Biochemist: The target is a bacterial DUF309 domain-containing protein, with this sequence: MDALPLALRQGVEEFNRAYFFEAHETLEDLWRETHGPLRTFYQGLIQLAVGFYHLTNGNRRGAQNLLAKGLDKLEGFLPRCQEIDVAALYRDTRHWLERVKAAAPQETLAVDPAQLPKISWVRGEQITV

The starting minibinder is: MTEYERRLEETIEYAKESGKKKGVDGKTDKAIEKLKSFRNFKEEAKNYPEEYVKLVVRESAKFIMRELLKAGLEEKVAGRIVSLFLDLFY

Modelled complex:
């Protein structure tokens, strides 16, 4: 009954591959059918995905805005939610947000997608499909 | 002119300039017309649930991306335009 949604698993996989547009689509489908507090949690994940999409496309304003909004929403779900290590995601995303905020206006941020945050499962060895 | 309208017009201009620089102006018209269709969207969107507004936005972003790539713009440029478009709503 309370098994994790397939769309959550798919969205996390897409996020971790830096397929951020696809991740936001998948998570929006999940969010659209969700009610209650988890709606806010998924909204936070969506905002991180879109924020990193902006970042990888050179839109620092959009990245800064969305990453901040997403972190604000995820704060209420620390340290974990839906088997996700929210604390790790929150910490890693904050480091990127601070880097984006600290960059000079004319500076081109080098963004290696492999170095962007990953969404980790709290029981990574126990979450096997 | 609202901030939304200003940023939308800037996005349209960036898409037009990108087409000119690549030599594919005219071929980007479908994407540009889709962007222009959002000029009145903010007022019209007030009549719809947030869920449907987000769906319209994301499907439009996909259409814009597809048409820009078909026109011959580089993925990086098309991605930038789509990112600027999404930034209007997220």
């Amino acid at each position: 009954m309370d098994a994790l949604p397939l769309a959550l698993r798919q969205g996390v996989e897409e996020f971790n591959r830096a397929y951020f547009f696809e991740a936001h689509e998948t998570l929006e489908d999940l969010w659209r059918e969700t009610h209650g507090p988890l709606r806010t949690f998924y909204q936070g994940l969506i905002q991180l995905a879109v924020g990193f999409y902006h970042l990888t496309n050179g839109n620092r304003r959009g990245a800064q805005n969305l990453l901040a909004k997403g972190l604000d929403k995820l704060e209420g779900f620390l340290p974990r939610c839906q088997e996700i290590d929210v604390a790790a995601l929150y910490r890693d995303t904050r480091h990127w947000l601070e880097r984006v905020k600290a960059a000079a206006p004319q500076e081109t941020l080098a963004v290696d997608p492999a170095q962007l945050p990953k969404i980790s499962w709290v029981r990574g060895e126990q979450i096997t499909v | 002119m609202t901030e939304y309208e200003r940023r939308l017009e800037e996005t349209i201009e960036y898409a037009k300039e990108s087409g000119k620089k690549k030599g594919v102006d005219g071929k980007t018209d479908k994407a540009i017309e889709k962007l222009k269709s959002f000029r009145n969207f903010k007022e019209e969107a007030k009549n719809y649930p947030e869920e449907y507004v987000k769906l319209v936005v994301r499907e439009s972003a996909k259409f814009i991306m597809r048409e820009l790539l078909k026109a011959g713009l580089e993925e990086k440029v098309a991605g930038r335009i789509v990112s600027l478009f999404l930034d209007l709503f997220y």

Structural biologist: All the structures and binding changes here are computed, not measured.

Biochemist: What does D87E do to the binder?

Structural biologist: D87, on helix 4, hydrogen-bonds to target N59 and forms a salt bridge with target R61. The substitution is predicted to diminish binding sharply, and the mutant has no reliable placement. The charge is unchanged, so the longer side chain probably puts it in the wrong spot.

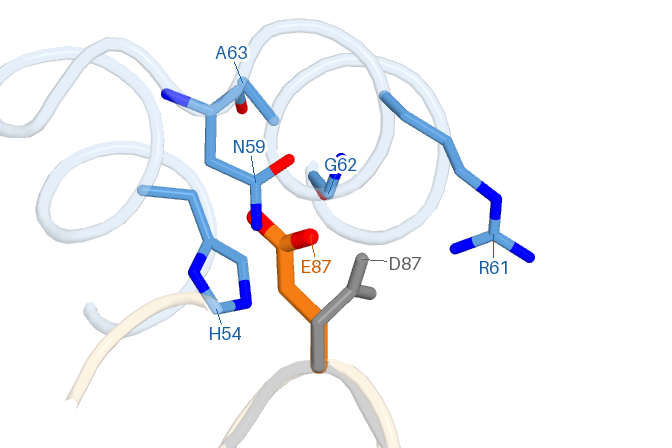
D87E is overlaid on the reference pose near target H54, N59 and R61, with the old side chain gray, the new one orange and target residues blue. The close-ups each come from a single predicted structure, whose polar contacts are dashed; some don't hold up in repeat predictions, and the text doesn't count them.

Biochemist: And Y90Q, at the binder's C-terminus?

Structural biologist: Y90 rests against target H24, E28, V50 and L66, and hydrogen-bonds to E28. A large drop in binding is predicted, with no trustworthy complex. Glutamine can hydrogen-bond, but likely cannot cover the nonpolar V50 and L66 as a ring does.

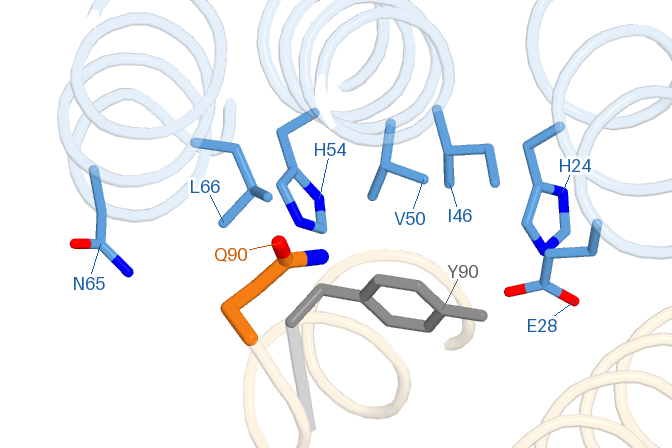
Y90Q is overlaid on the reference pose among target H24, E28, V50 and L66.

Biochemist: How does R7Q+T28V fare?

Structural biologist: Binder R7, on helix 1, sits near the similarly positive target R61. Binder T28, on helix 2, has no lasting target contact. The pair is predicted to boost binding and becomes the reference. Q7 only grazes R61, and V28 stays out of the interface. Relief of charge repulsion is plausible, though valine might also help the fold, and I cannot separate the two.

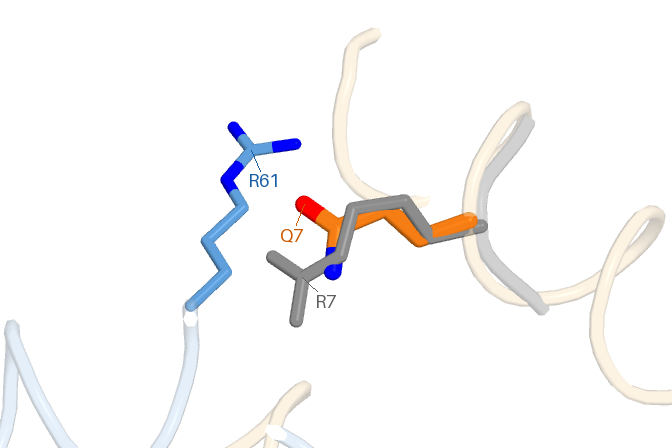
R7Q is shown beside target R61.

Biochemist: What about R80Q+L86H on that new reference?

Structural biologist: Both are on helix 4, where R80 brushes target N57 and G58, and L86 lies against target F21 and Y53. Predicted binding falls steeply, and the docking becomes uncertain. A polar histidine may suit that aromatic surface poorly, but R80Q could contribute too.

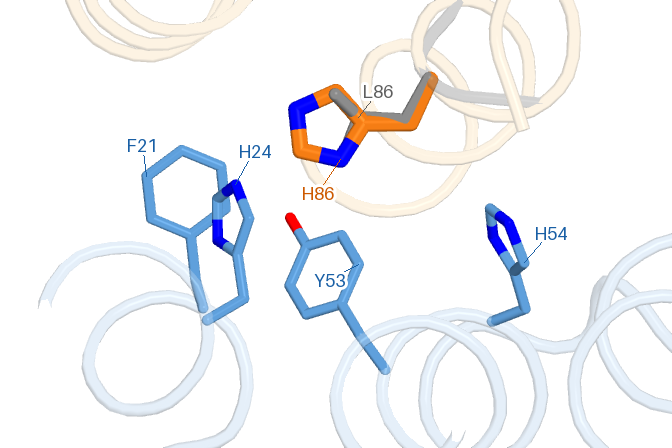
L86H is overlaid on the reference pose near target F21 and Y53.

Biochemist: Suppose we take G79N+D87R.

Structural biologist: G79, also on helix 4, lightly touches target Y53 and N57, while D87 still hydrogen-bonds to target N59. Together the substitutions are predicted to diminish binding greatly, leaving no dependable arrangement. Arginine would bring positive charge toward target R61, and asparagine adds bulk where glycine had none. Either could be responsible.

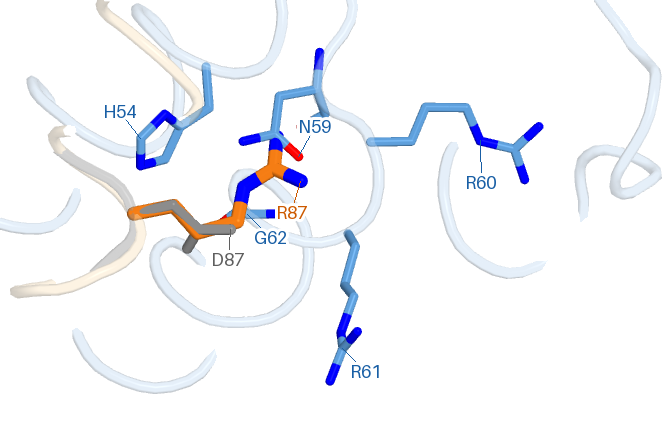
D87R is overlaid on the reference pose near target N59, R60 and R61.

Biochemist: What happens with E51L+S83D?

Structural biologist: E51, on helix 3, contacts target W31 and R32 and makes a salt bridge with target R39. S83, on helix 4, nestles against target Y53 and N57 and hydrogen-bonds to target H54 and N59. The prediction is much weaker binding, without a credible pose. Aspartate may be too large or too charged for that niche, though the change at 51 clouds the attribution.

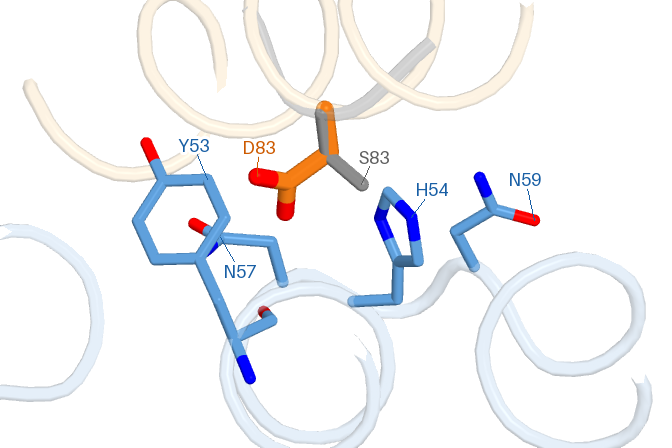
S83D is overlaid on the reference pose among target Y53, H54, N57 and N59.

Biochemist: And K54L?

Structural biologist: In the reference, this helix 3 lysine just reaches target E28. Leucine is predicted to boost binding, so it joins Q7 and V28 in the reference. L54 lies against target W31, whose broad indole ring probably suits a nonpolar partner better than a charged one.

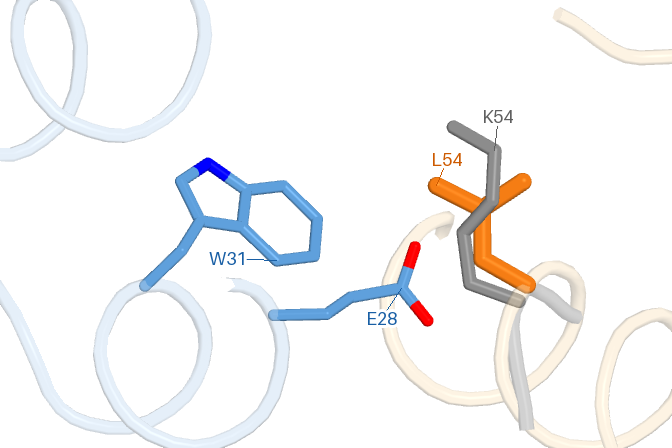
K54L is shown with target E28 and W31.

Biochemist: What does S83H do?

Structural biologist: Here the serine sits against target Y53 and N57 and hydrogen-bonds to target H54. Histidine is predicted to diminish binding severely, and no convincing complex emerges. Its ring likely needs more room than this site offers.

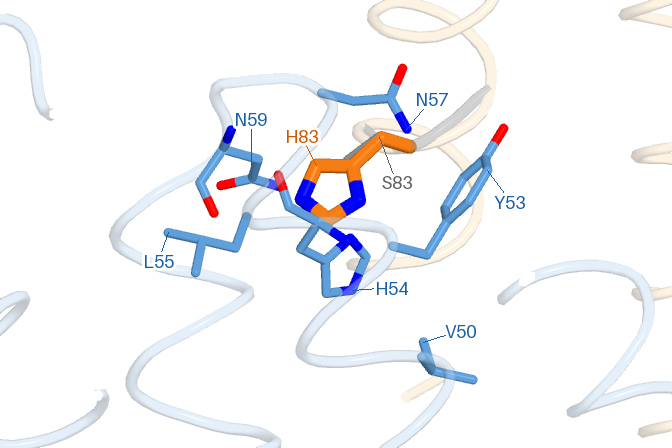
S83H is overlaid on the reference pose near target Y53, H54 and N57.

Biochemist: How about I32V?

Structural biologist: Binder I32, on helix 2, makes no regular contact with the target. Predicted binding is essentially unchanged, and the reference keeps isoleucine. V32 also stays clear of the target, so losing a methyl group there seems to matter little. Binder L55 settles against target R32, without evident benefit.

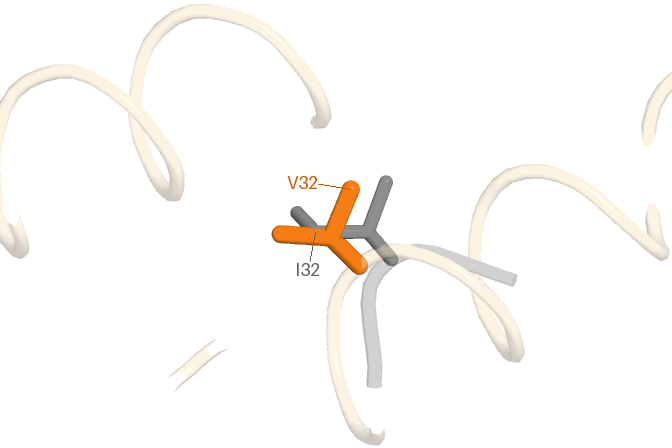
I32V is shown with no target residue close enough to draw.

Biochemist: What comes of R80G+L86Y?

Structural biologist: R80 skims target N57 and G58, and L86 meets target F21 and Y53. This mutant is predicted to diminish binding heavily, and its position on the target is unresolved. Tyrosine may crowd the target's rings, while glycine may loosen helix 4. As before, both positions change together, so neither can be singled out.

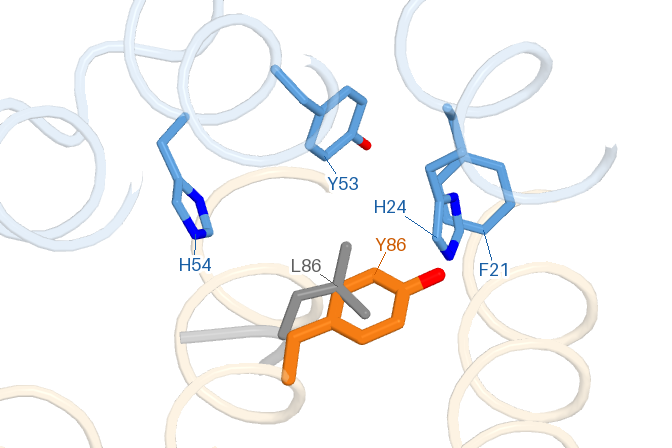
L86Y is overlaid on the reference pose near target F21 and Y53.

Biochemist: And E50P+R58K, both on helix 3?

Structural biologist: E50 leans on target W31. R58 lies along target E25, hydrogen-bonds to its backbone and forms salt bridges with target E28 and D29, although the positive target R32 is nearby. Computed binding drops a long way, with no firm binding mode. Lysine keeps the charge but may not reach several partners as arginine's guanidinium does. Proline could also distort the helix.

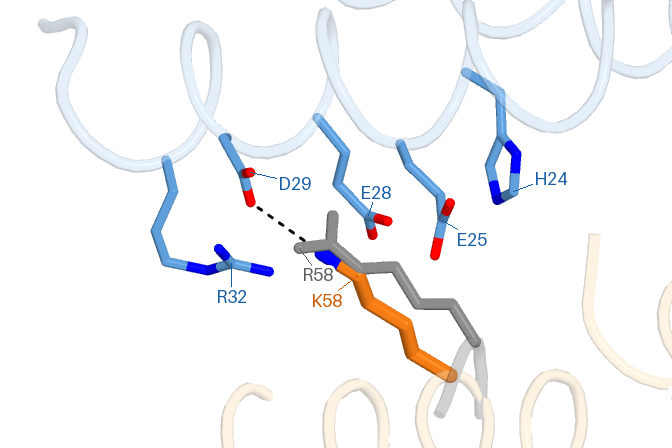
R58K is shown with target E25, E28, D29 and R32.

Biochemist: What about E50D+E51G?

Structural biologist: Both glutamates touch target W31, and E51 also contacts target R32 and pairs with target R39. The mutant is predicted to leave binding about where it was, so the reference stands. D50 scarcely reaches W31, and G51 hydrogen-bonds to R32 through its backbone. Binder R58 gains a salt bridge with target E25, while binder S83 loses contact with target N57. The bridge to R39 appears dispensable here, perhaps because the new contacts compensate.

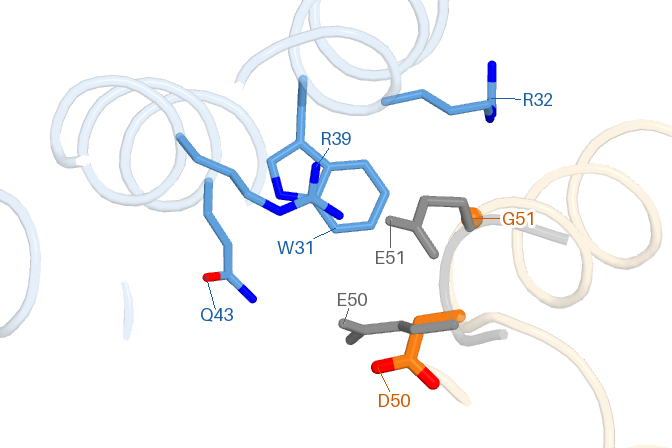
E50D+E51G is shown with target W31, R32 and R39.

Biochemist: How does L55D+S83N come out?

Structural biologist: L55, on helix 3, has only a glancing contact with target R32, and S83 occupies its niche by target Y53, H54 and N57. Binding is predicted to diminish markedly, and the complex is poorly defined. Asparagine may be another overly large replacement for serine, but L55D is not tested alone and could share the blame.

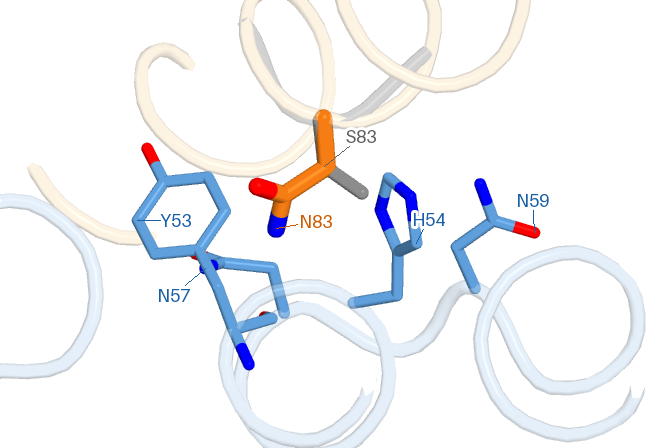
S83N is overlaid on the reference pose among target Y53, H54, N57 and N59.

Biochemist: What is the effect of E51D+R80S?

Structural biologist: E51 contacts target W31, R32 and R39, while R80 is at the fringe of target N57 and G58. A major loss of binding is predicted, again with no secure placement. The contacts explain this poorly, since position 51 tolerates glycine alongside D50. Every mutant replacing R80 fares badly, which hints at a role for it, but each carries another substitution.

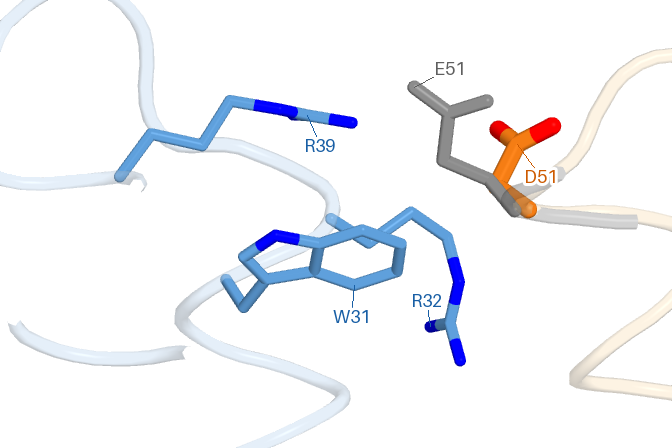
E51D is overlaid on the reference pose near target W31, R32 and R39.

Biochemist: And Y90A?

Structural biologist: In this reference, Y90 hydrogen-bonds to target H24 and E28 and lies against target H24, V50 and L66. Alanine is predicted to diminish binding drastically, leaving the pose in doubt. Taken with the glutamine result, this suggests the site needs the large ring, and perhaps its hydroxyl too.

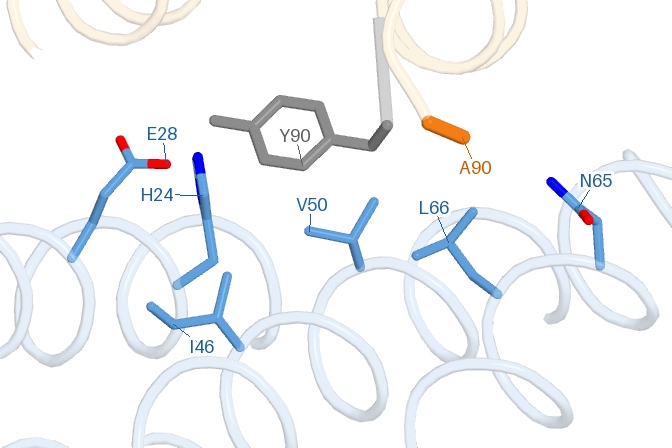
Y90A is overlaid on the reference pose among target H24, E28, V50 and L66.

Biochemist: What does S83A give?

Structural biologist: S83 fits against target Y53 and N57, with its hydrogen bond to target H54. Predicted binding is far weaker, and the binder finds no well-defined seat. Alanine is smaller than serine, so crowding cannot be the whole story at this position. The site seems to need both small size and the hydroxyl.

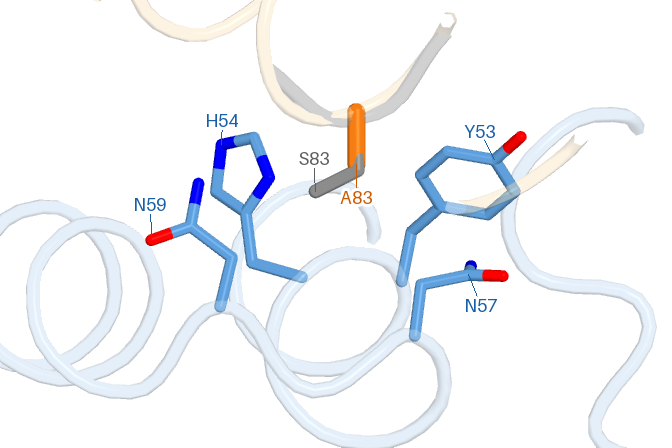
S83A is overlaid on the reference pose among target Y53, H54, N57 and N59.

Biochemist: What about E50D by itself?

Structural biologist: E50 rests on target W31. No appreciable change in binding is predicted, and the reference retains glutamate. The shorter aspartate hardly meets W31, so that contact probably contributes little.

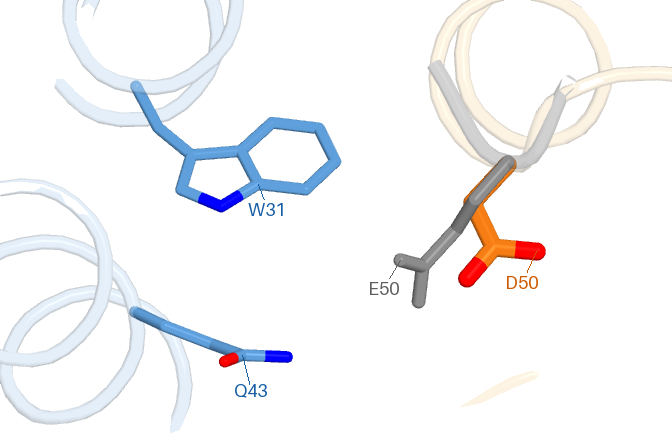
E50D is shown with target W31 and Q43.

Biochemist: And D87Y?

Structural biologist: D87 supplies the hydrogen bond to target N59. Tyrosine is predicted to diminish binding substantially. It lies against target R61 and G62, but the bond to N59 is gone, and the new contacts apparently do not make up for it. Along with the glutamate and arginine mutants, this points to a preference for aspartate's short reach.

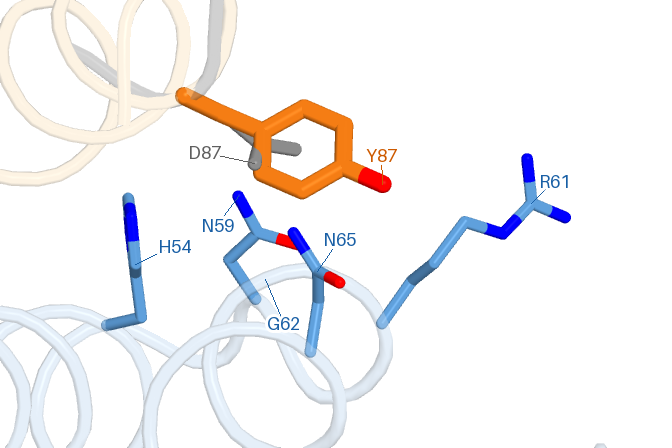
D87Y is shown with target N59, R61 and G62.

Biochemist: Which design comes out best overall?

Structural biologist: The one carrying R7Q+T28V+K54L. It is predicted to bind far better than the start, with a confidently modelled interface. Its sequence is: MTEYERQLEETIEYAKESGKKKGVDGKVDKAIEKLKSFRNFKEEAKNYPEEYVLLVVRESAKFIMRELLKAGLEEKVAGRIVSLFLDLFY

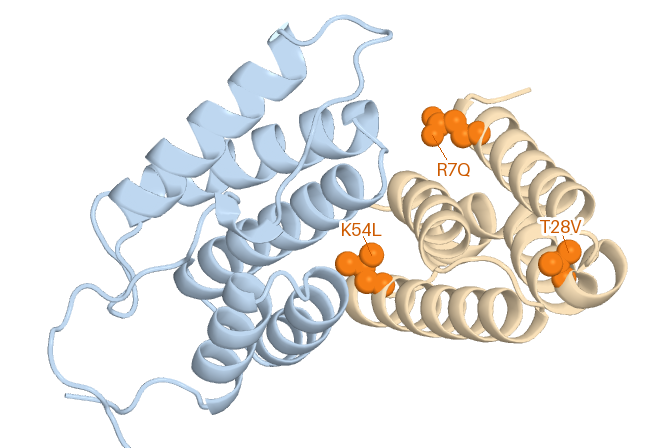
The whole final complex is shown with the target pale blue, the binder pale orange and the side chains that differ from the start as orange spheres.

Biochemist: So what does this target want from a binder?

Structural biologist: Binder helices 3 and 4 and the terminal tyrosine carry the interface. The predictions most clearly favor a small hydroxyl side chain at 83 for target H54, aspartate at 87 for target N59, tyrosine at 90 for target H24, E28, V50 and L66, and nonpolar leucine at 54 for target W31.

With less certainty, because the evidence comes from paired substitutions, they favor keeping R58 against the target's acidic E25, E28 and D29, L86 against target F21 and Y53, and R80 at the edge. They also favor neutral Q7 near target R61, together with V28. Binder A61, K62 and V82 make contacts but are untested.

There is some freedom at binder positions 32, 50 and 51, though only for the modest changes of I32V, E50D and E50D+E51G. The predictions argue against enlarging S83 or removing its hydroxyl, lengthening D87, or giving up the ring of Y90, and probably against placing positive charge near target R61.